# Minibinder variants against a Rhodopirellula peptidase M22 protein

The target was a peptidase M22, glycoprotease domain protein from Rhodopirellula.

Target sequence: MHSKTESDDQRPFTGLALEVIGREGSVAFIRDGEVVQSTDLPSEVRATASLTPALESLLASVNTAASDAESSRDESPLPTQTSRPDFIAVADGPGSFTGLRIAAATAKTLAYAWGIPVVTLDSLSVWAAAVLPTGSTETANSDSDMPRVDQQMIVGLDAYRGQTFVGTFVATEARWQSDKEIELLDRVDWLRTLESASSGTWLTGDAIKPGLPTENLRVVDRKQTLASALAKLAHQKYLAGQTTDPMEVLPRYFRPSAAEEKAASSK

Starting minibinder: DEDDEEEAAAEADAELRQFLKQVKKARKRQKKKMKKNAGADISEAEREDMDEIHRIYDILIYFVEELLAENAEEAEAAYYHHHH

The two are predicted to dock like this:
């Protein structure tokens, strides 16, 4: 792979997405704006144990002539052939401390090795996108799962220690739009946020525990893997030229490390 | 409370070391696959892809080892701060 590849406008436009936002993770492959393959990593094991086998399987799928049985007969695989994706997508946080570091290191590695850019997305935006169906439907009665314009949504991710990462969104015609910066809330402020939300506000994320005041809210589940949602958002950002140099990819922690907290308190 | 943070840091370090072990195992499996296919009728492009996958694991191991070194530096800094 040291020789320069000639540009070909007829090649599929592809991306590889990976995320370890929470205890579980996922991977996805996108081609020409459509997610071709996506896999949740098993919940029975830590995502760190599953990420390498899942990436190995995806790399094998991407690097073969894509035409397992048919291309070995033909030697001339039709238009799905690609030796590497055009971008790597990664969720950069907030979320699992070790998961984010591993995901970032893996994304940096692949992007550096292939000489391609990274697209980063925050974890709350990825969760917000994941509550939408994977594809548009053309039936007149199928859009009950789609938010109306100006629909509000709260995403809460478990930050442990009684805390919650919170993102708030308002639906536009095309997508969820974040209306303020991601917050790290203690339990009291999280409860107040849920109690004060307008009736019919959508609520999602993994911070929804039994006993929370959610009776006036619409609790919604994700409709796709987080990596699939990540891949679709990243595809749009890539087309808009909003990419990151691999060596500049860093996780977003939103909480200082223990060493940083100790250093700050000594001043 | 500081004991909880120290335990959390140790668990994070152990998880990174377990991940590193898994990546090294994957690199070893890839190297065995390359040796198995050394005499096989595969294209030059397929051989180059196999070599590239092995190099990817080498690079990943490098970055994970850097993360482990950063943890050691952070722990060392916290230790000196605690004693001052």
């Amino acid at each position: 792979m040291h020789s320069k590849t000639e540009s070909d406008d007829q090649r599929p436009f592809t991306g590889l997405a990976l995320e370890v936002i929470g205890r579980e993770g996922s991977v996805a492959f996108i081609r020409d704006g459509e997610v071709v393959q996506s896999t949740d990593l098993p919940s029975e094991v830590r995502a760190t144990a599953s990420l390498t086998p899942a990436l190995e399987s995806l790399l094998a799928s991407v690097n073969t002539a894509a035409s397992d049985a048919e291309s070995s007969r033909d030697e001339s695989p039709l238009p799905t052939q690609t030796s590497r994706p055009d971008f790597i997508a990664v969720a950069d946080g907030p979320g699992s401390f070790t998961g984010l570091r591993i995901a970032a290191a893996t994304a940096k590695t692949l992007a550096y090795a292939w000489g391609i850019p990274v697209v980063t997305l925050d974890s709350l935006s990825v969760w917000a996108a994941a509550v939408l169906p994977t594809g548009s439907t053309e039936t007149a009665n199928s859009d009950s799962d789609m938010p109306r314009v100006d629909q509000q949504m709260i995403v809460g991710l478990d930050a442990y220690r009684g805390q919650t990462f919170v993102g708030t969104f308002v639906a536009t015609e095309a997508r969820w739009q974040s209306d303020k910066e991601i917050e790290l809330l203690d339990r009291v402020d999280w409860l107040r946020t849920l109690e004060s939300a307008s009736s019919g506000t959508w609520l999602t994320g993994d911070a929804i525990k039994p006993g929370l005041p959610t009776e006036n809210l619409r609790v919604v589940d994700r409709k796709q893997t987080l990596a699939s949602a990540l891949a679709k958002l990243a595809h749009q950002k890539y087309l808009a030229g909003q990419t990151t140099d691999p060596m500049e990819v860093l996780p977003r922690y939103f909480r200082p490390s223990a060493a940083e907290e100790k250093a700050a308190s000594s001043k | 409370d500081e004991d909880d943070e120290e335990e959390a840091a140790a668990e994070a370090d152990a998880e990174l070391r377990q991940f590193l072990k898994q990546v090294k195992k994957a690199r070893k499996r890839q190297k065995k696959k390359m040796k198995k296919n050394a005499g096989a009728d595969i294209s030059e492009a397929e051989r180059e892809d196999m070599d590239e996958i092995h190099r990817i694991y080498d690079i990943l191991i490098y970055f994970v080892e850097e993360l482990l070194a950063e943890n050691a530096e952070e722990a060392e800094a916290a230790y000196y701060h605690h004693h001052h």

All structures and binding effects described here, however plausible, were computed rather than measured.

## E2G + F63Y

E2G + F63Y left predicted binding about level with the parent sequence, meaning the best design so far, which was kept. Glycine at position 2, in the binder's first helix, gave up packing on target K262. In the second helix, Y63 lay against target K108 and T109 as the phenylalanine had, but lost M247, and binder I59 lost target A113. The preserved aromatic ring may explain the tolerance.

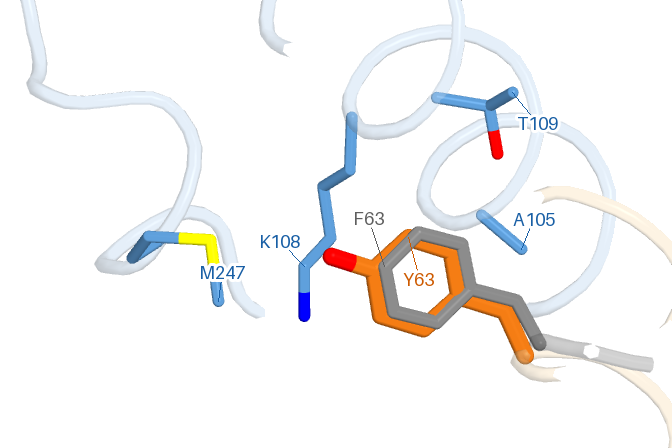
F63Y near target A105, K108, T109 and M247, with the old side chain in gray, the new one in orange and target residues in blue. The close-ups each come from a single predicted structure, whose polar contacts are dashed; only those that persist from model to model count as bonds in the text.

## V23M + I59R

V23M + I59R was predicted to bind far worse than the parent sequence and was dropped. No reliable binding arrangement emerged. Binder V23 had only grazed target T52, whereas I59 had packed against target T109, Y112 and A113. A long, charged arginine probably suited that largely nonpolar patch poorly, although the larger methionine may also have contributed.

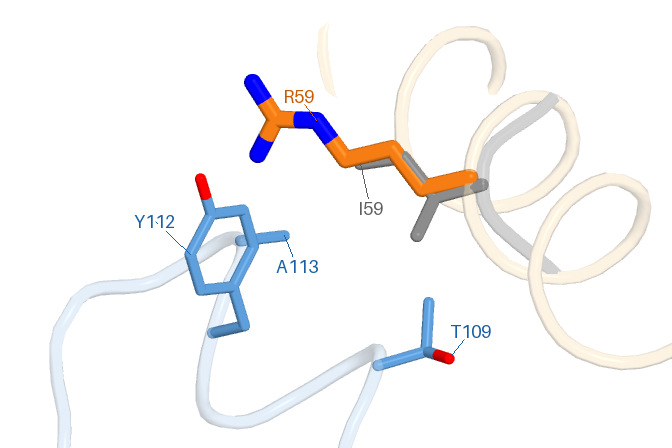
I59R beside target T109, Y112 and A113.

## A12N + E52R

With A12N + E52R, predicted affinity barely moved, and the parent sequence stayed. Binder position 12 traded packing on target F97 for a hydrogen bond to T98. Reversing the charge at binder position 52 removed a salt bridge to target R84 and a hydrogen bond to W114, leaving only slight contact with A113 and W114. Either those polar links mattered little, or the mutations offset each other.

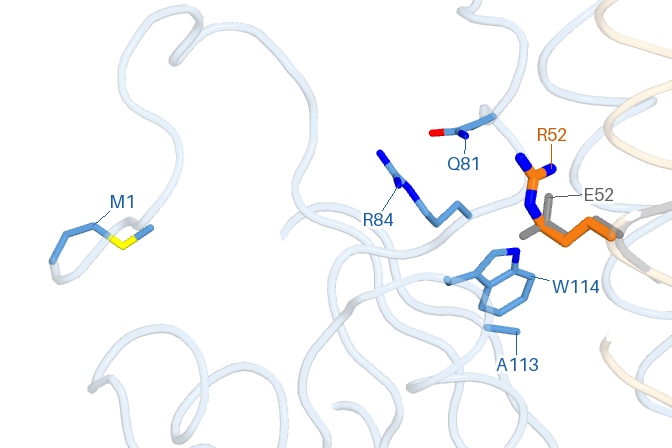
E52R with target R84, A113 and W114.

## F19L + R29H

Predicted binding was much weaker for F19L + R29H, so neither mutation was kept. Both lay in the first helix. Binder F19 had spanned target T48 and I102, but the smaller leucine reached only I102. Histidine, shorter than arginine and mostly uncharged, lost the salt bridge from position 29 to target E56. Either loss could have been responsible, and a new salt bridge from binder E11 to target R46 evidently did not compensate.

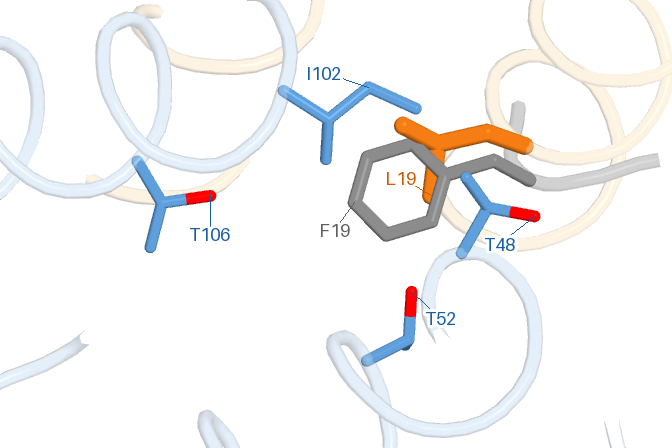
F19L among target T48, T52, I102 and T106.

## I59Y + L60K

I59Y + L60K scored far below the parent sequence and was discarded, with no dependable placement on the target. Binder I59 had covered target T109, Y112 and A113, while its neighbor L60 had rested on A105, T106 and T109. A bulky ring and a charged lysine plausibly disrupted this close hydrophobic fit, though their effects could not be separated.

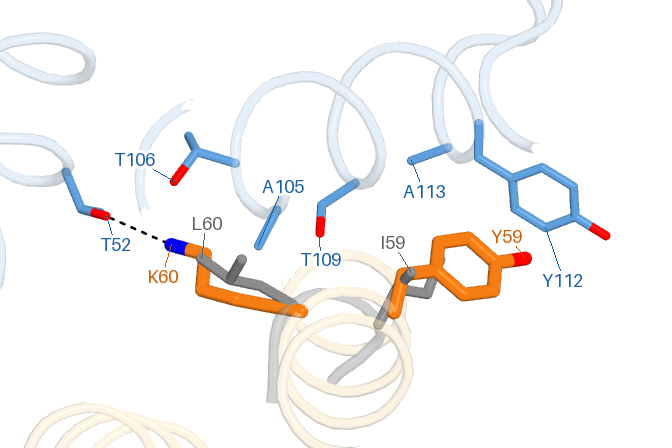
I59Y + L60K facing target A105, T106, T109, Y112 and A113.

## E15Q + L60E

The predicted effect of E15Q + L60E was negative, and the parent sequence was retained. Binder Q15 hydrogen bonded to target T98 instead of T48. Binder E60 formed hydrogen bonds to target T52 and T106 and still touched T109, but lost the leucine's packing on A105, and the binder shifted. The cost of burying a carboxylate may have outweighed the new bonds.

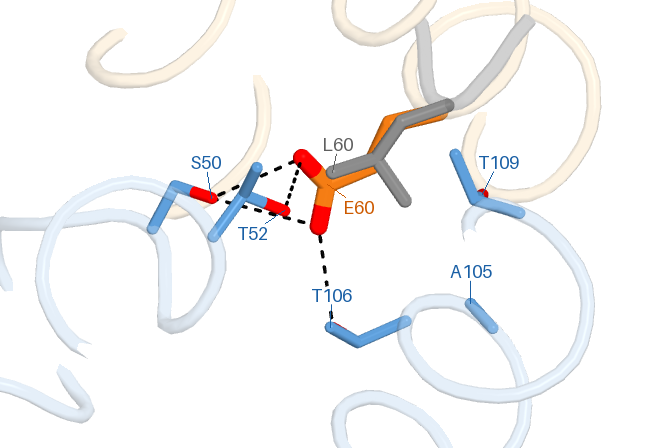
L60E near target T52, A105, T106 and T109.

## Y57N + E70W

Predicted affinity decreased sharply with Y57N + E70W, which was not carried forward. The binder had no convincing pose. Its Y57 had packed on target T52, and its E70 had formed a salt bridge with target R101. Asparagine offered less packing surface and tryptophan no negative charge, so either second-helix mutation could have removed an important support.

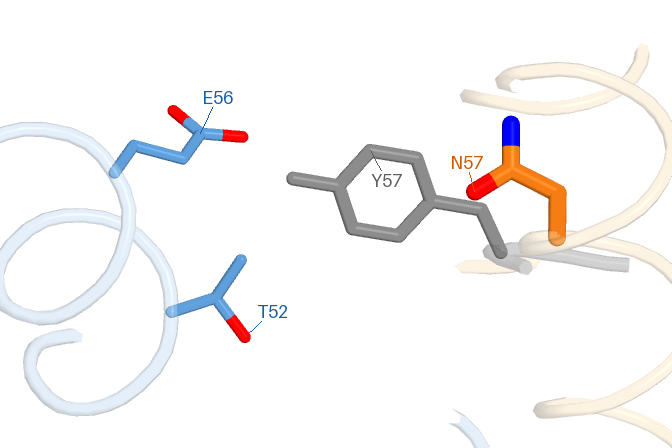
Y57N with target T52 and E56.

## A12G + L16F

A12G + L16F was predicted to bind worse and was set aside. Binder G12 lost the alanine's packing on target F97, making a backbone hydrogen bond to T98 instead. Binder F16 kept target I102 but exchanged T98 for R101. The pose shifted, and target R101 gained a salt bridge with binder D13 while losing hydrogen bonds to binder L67 and N71. The larger ring may have disturbed this region, or glycine may have loosened the helix.

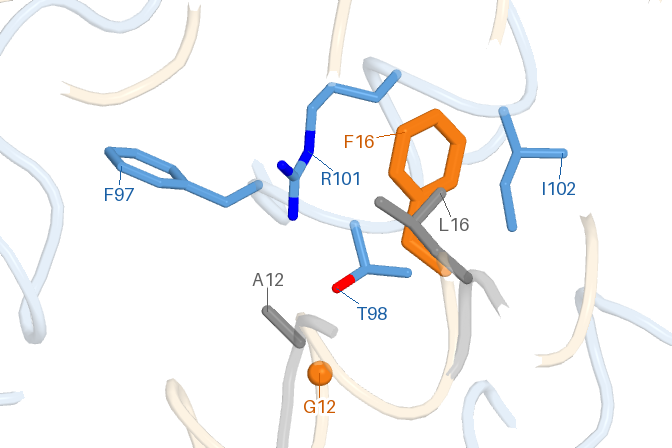
L16F and A12G beside target F97, T98, R101 and I102.

## D49N + E74M

D49N + E74M scored above the parent sequence and replaced it. Neither second-helix position had made a stable target contact before. Binder N49 now hydrogen bonded to target N63, and M74 packed on target F97, whose aromatic ring suits a flexible, nonpolar methionine.

Elsewhere, binder F19 moved from target T48 to L51, Q22 hydrogen bonded to the backbone of target A49, and E52 lost its bond to target W114. Replacing two acidic side chains with neutral ones that found partners plausibly helped, but neither mutation was tested alone.

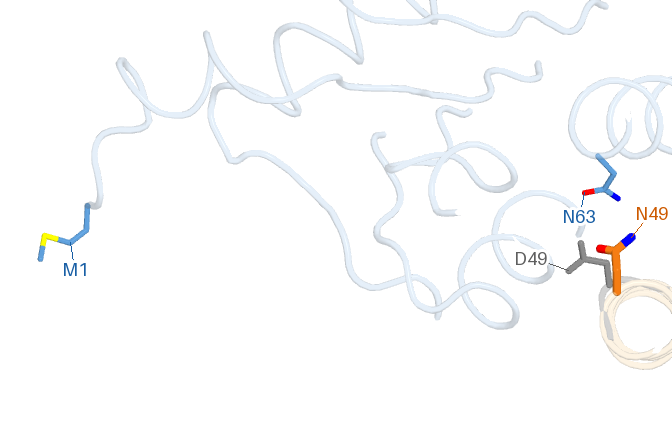
D49N with target M1 and N63.

## E2L + A45G

The predicted effect of E2L + A45G was neutral, so the parent sequence remained the one carrying D49N + E74M. Neither binder position had a lasting target contact in that parent. L2 only brushed target K262, and G45 found no partner, consistent with both lying at the margins of the interface.

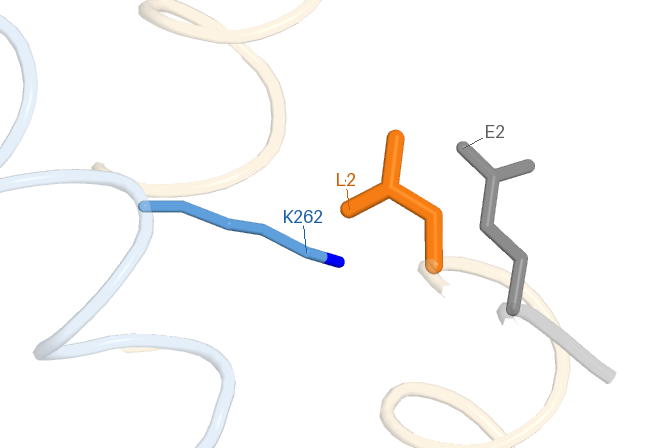
E2L near target K262.

## A45S + E46K

A45S + E46K scored about the same as the parent sequence and was not adopted. Neither binder position engaged the target steadily before or after, which probably explains why even a charge reversal was tolerated. Binder E52 regained its hydrogen bond to target W114 without an evident benefit.

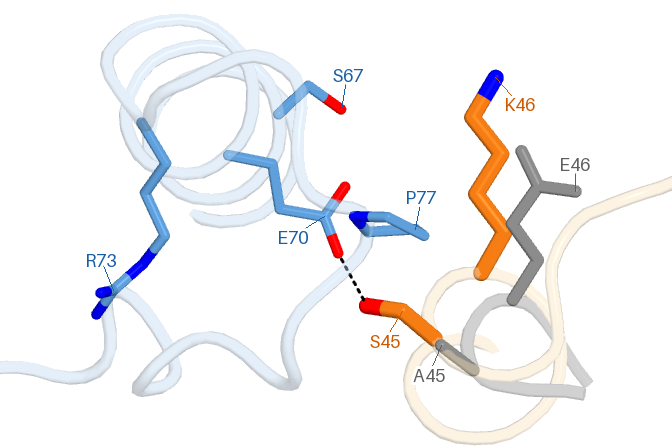
A45S + E46K near target S67, E70, R73 and P77.

## A45R + Y57R

For A45R + Y57R, predicted binding was weaker, and the parent sequence stood. Binder R45 only skimmed target S67 and E70. Binder R57 formed a salt bridge with target E56, which the tyrosine had hardly touched, but binder R29 lost its own bridge to E56 and F19 lost target L51. The new arginine seems to have displaced an existing partner instead of adding an interaction. Given the earlier tolerance at position 45, Y57R was the likelier cause.

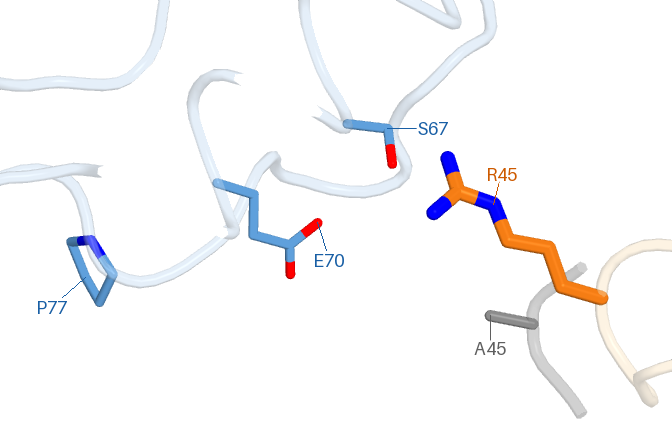
A45R beside target S67, E70 and P77.

## I53Q + L67T

I53Q + L67T caused a large decrease in predicted affinity and was dropped. Binder position 53 lost its light contact with target N63. T67 still packed on target R101, but the backbone hydrogen bond made by L67 was gone. The binder shifted, losing the hydrogen bonds from its E15 to target T48 and from its Q22 to target A49. Making both second-helix positions polar may have unsettled the fit of the first helix too.

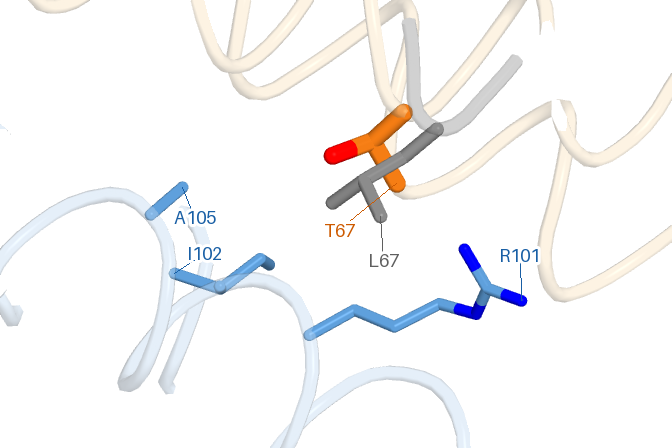
L67T with target R101, I102 and A105.

## E15V + A78L

Predicted binding was essentially unchanged by E15V + A78L, and the parent sequence was kept. Binder V15 preserved packing on target T48 and T98 while giving up the glutamate's salt bridge to R46 and hydrogen bond to T48. Binder L78 packed on target A259, which the alanine had scarcely reached. Either the polar bonds at position 15 were dispensable, or the extra packing balanced their loss.

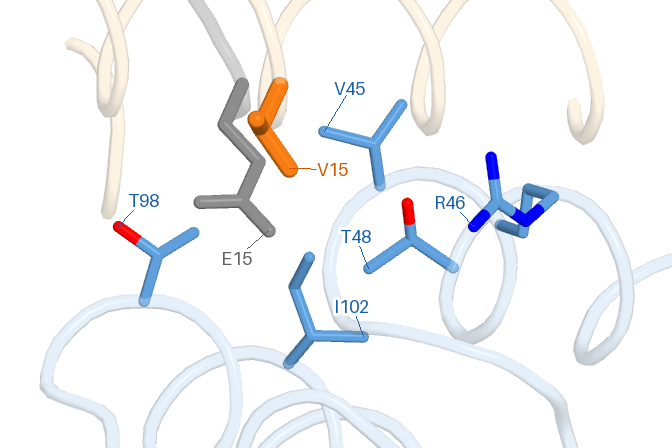
E15V among target R46, T48, T98 and I102.

## V23Y + H81M

V23Y + H81M was predicted to bind much worse and was discarded. The local contacts did not explain this: binder position 23 still grazed target T52, and position 81 still packed on target A263. However, the pose shifted, separating binder F19 from target L51 and breaking the bond from binder Q22 to target A49. Since V23M had also appeared in a much lower-ranked variant, there may be little room at position 23.

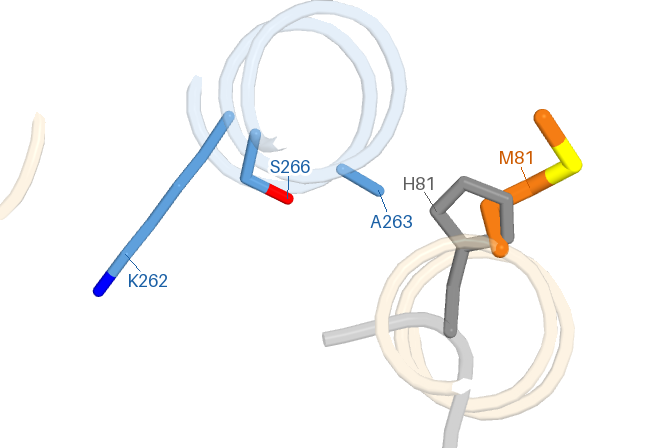
H81M near target K262, A263 and S266.

## A9L + D51A

Predicted affinity increased with A9L + D51A, which became the parent sequence. Binder A9 had made no consistent target contact, but leucine reached target F97, and binder A12 packed there as well. Binder position 51 had no steady contact before or after, and R55 lost a hydrogen bond to the backbone of target A113. Fuller hydrophobic coverage of F97 was a plausible reason for the gain, although alanine may also have stabilized the second helix.

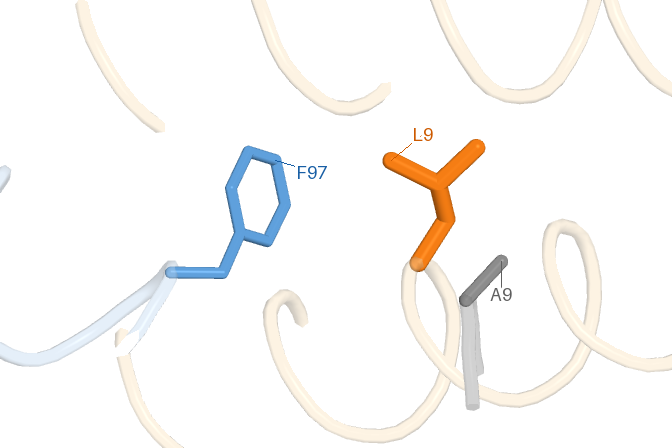
A9L beside target F97.

## Final design

The best design overall carried A9L + D49N + D51A + E74M and was predicted to bind far better than the starting minibinder, with a confidently modelled interface.

Final sequence: DEDDEEEALAEADAELRQFLKQVKKARKRQKKKMKKNAGADISEAERENMAEIHRIYDILIYFVEELLAENAEMAEAAYYHHHH

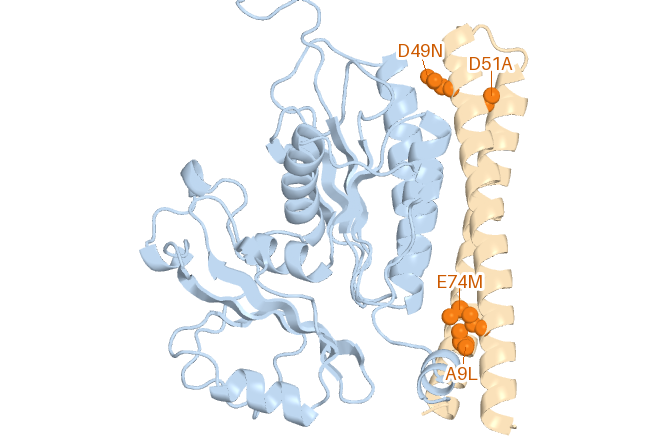
The whole final complex, with the target in pale blue, the binder in pale orange and side chains that differ from the start as orange spheres.

## What the target wants from a binder

The predictions favored a hydrophobic face spread over both binder helices. In the first, L16 and aromatic F19 covered target L51, T98 and I102. In the second, I53, I56, Y57, I59, L60 and an aromatic residue at 63 met target L59 and the stretch from A105 to W114. Both improving variants added a nonpolar side chain against target F97, through binder M74 and L9.

Around that core, the favored designs kept binder R29 paired with target E56, and binder L67, E70 and N71 gathered around target R101. Binder positions 2, 45, 46 and 78 tolerated the substitutions tried, as did 15 with valine and 52 with arginine.

The predictions argued against charges at binder positions 59 and 60, larger side chains at 16, 23 and 59, a smaller one at 19, polar replacements at 53 and 67, and loss of the tyrosine at 57. Every variant carried two mutations, so these assignments remain inferences.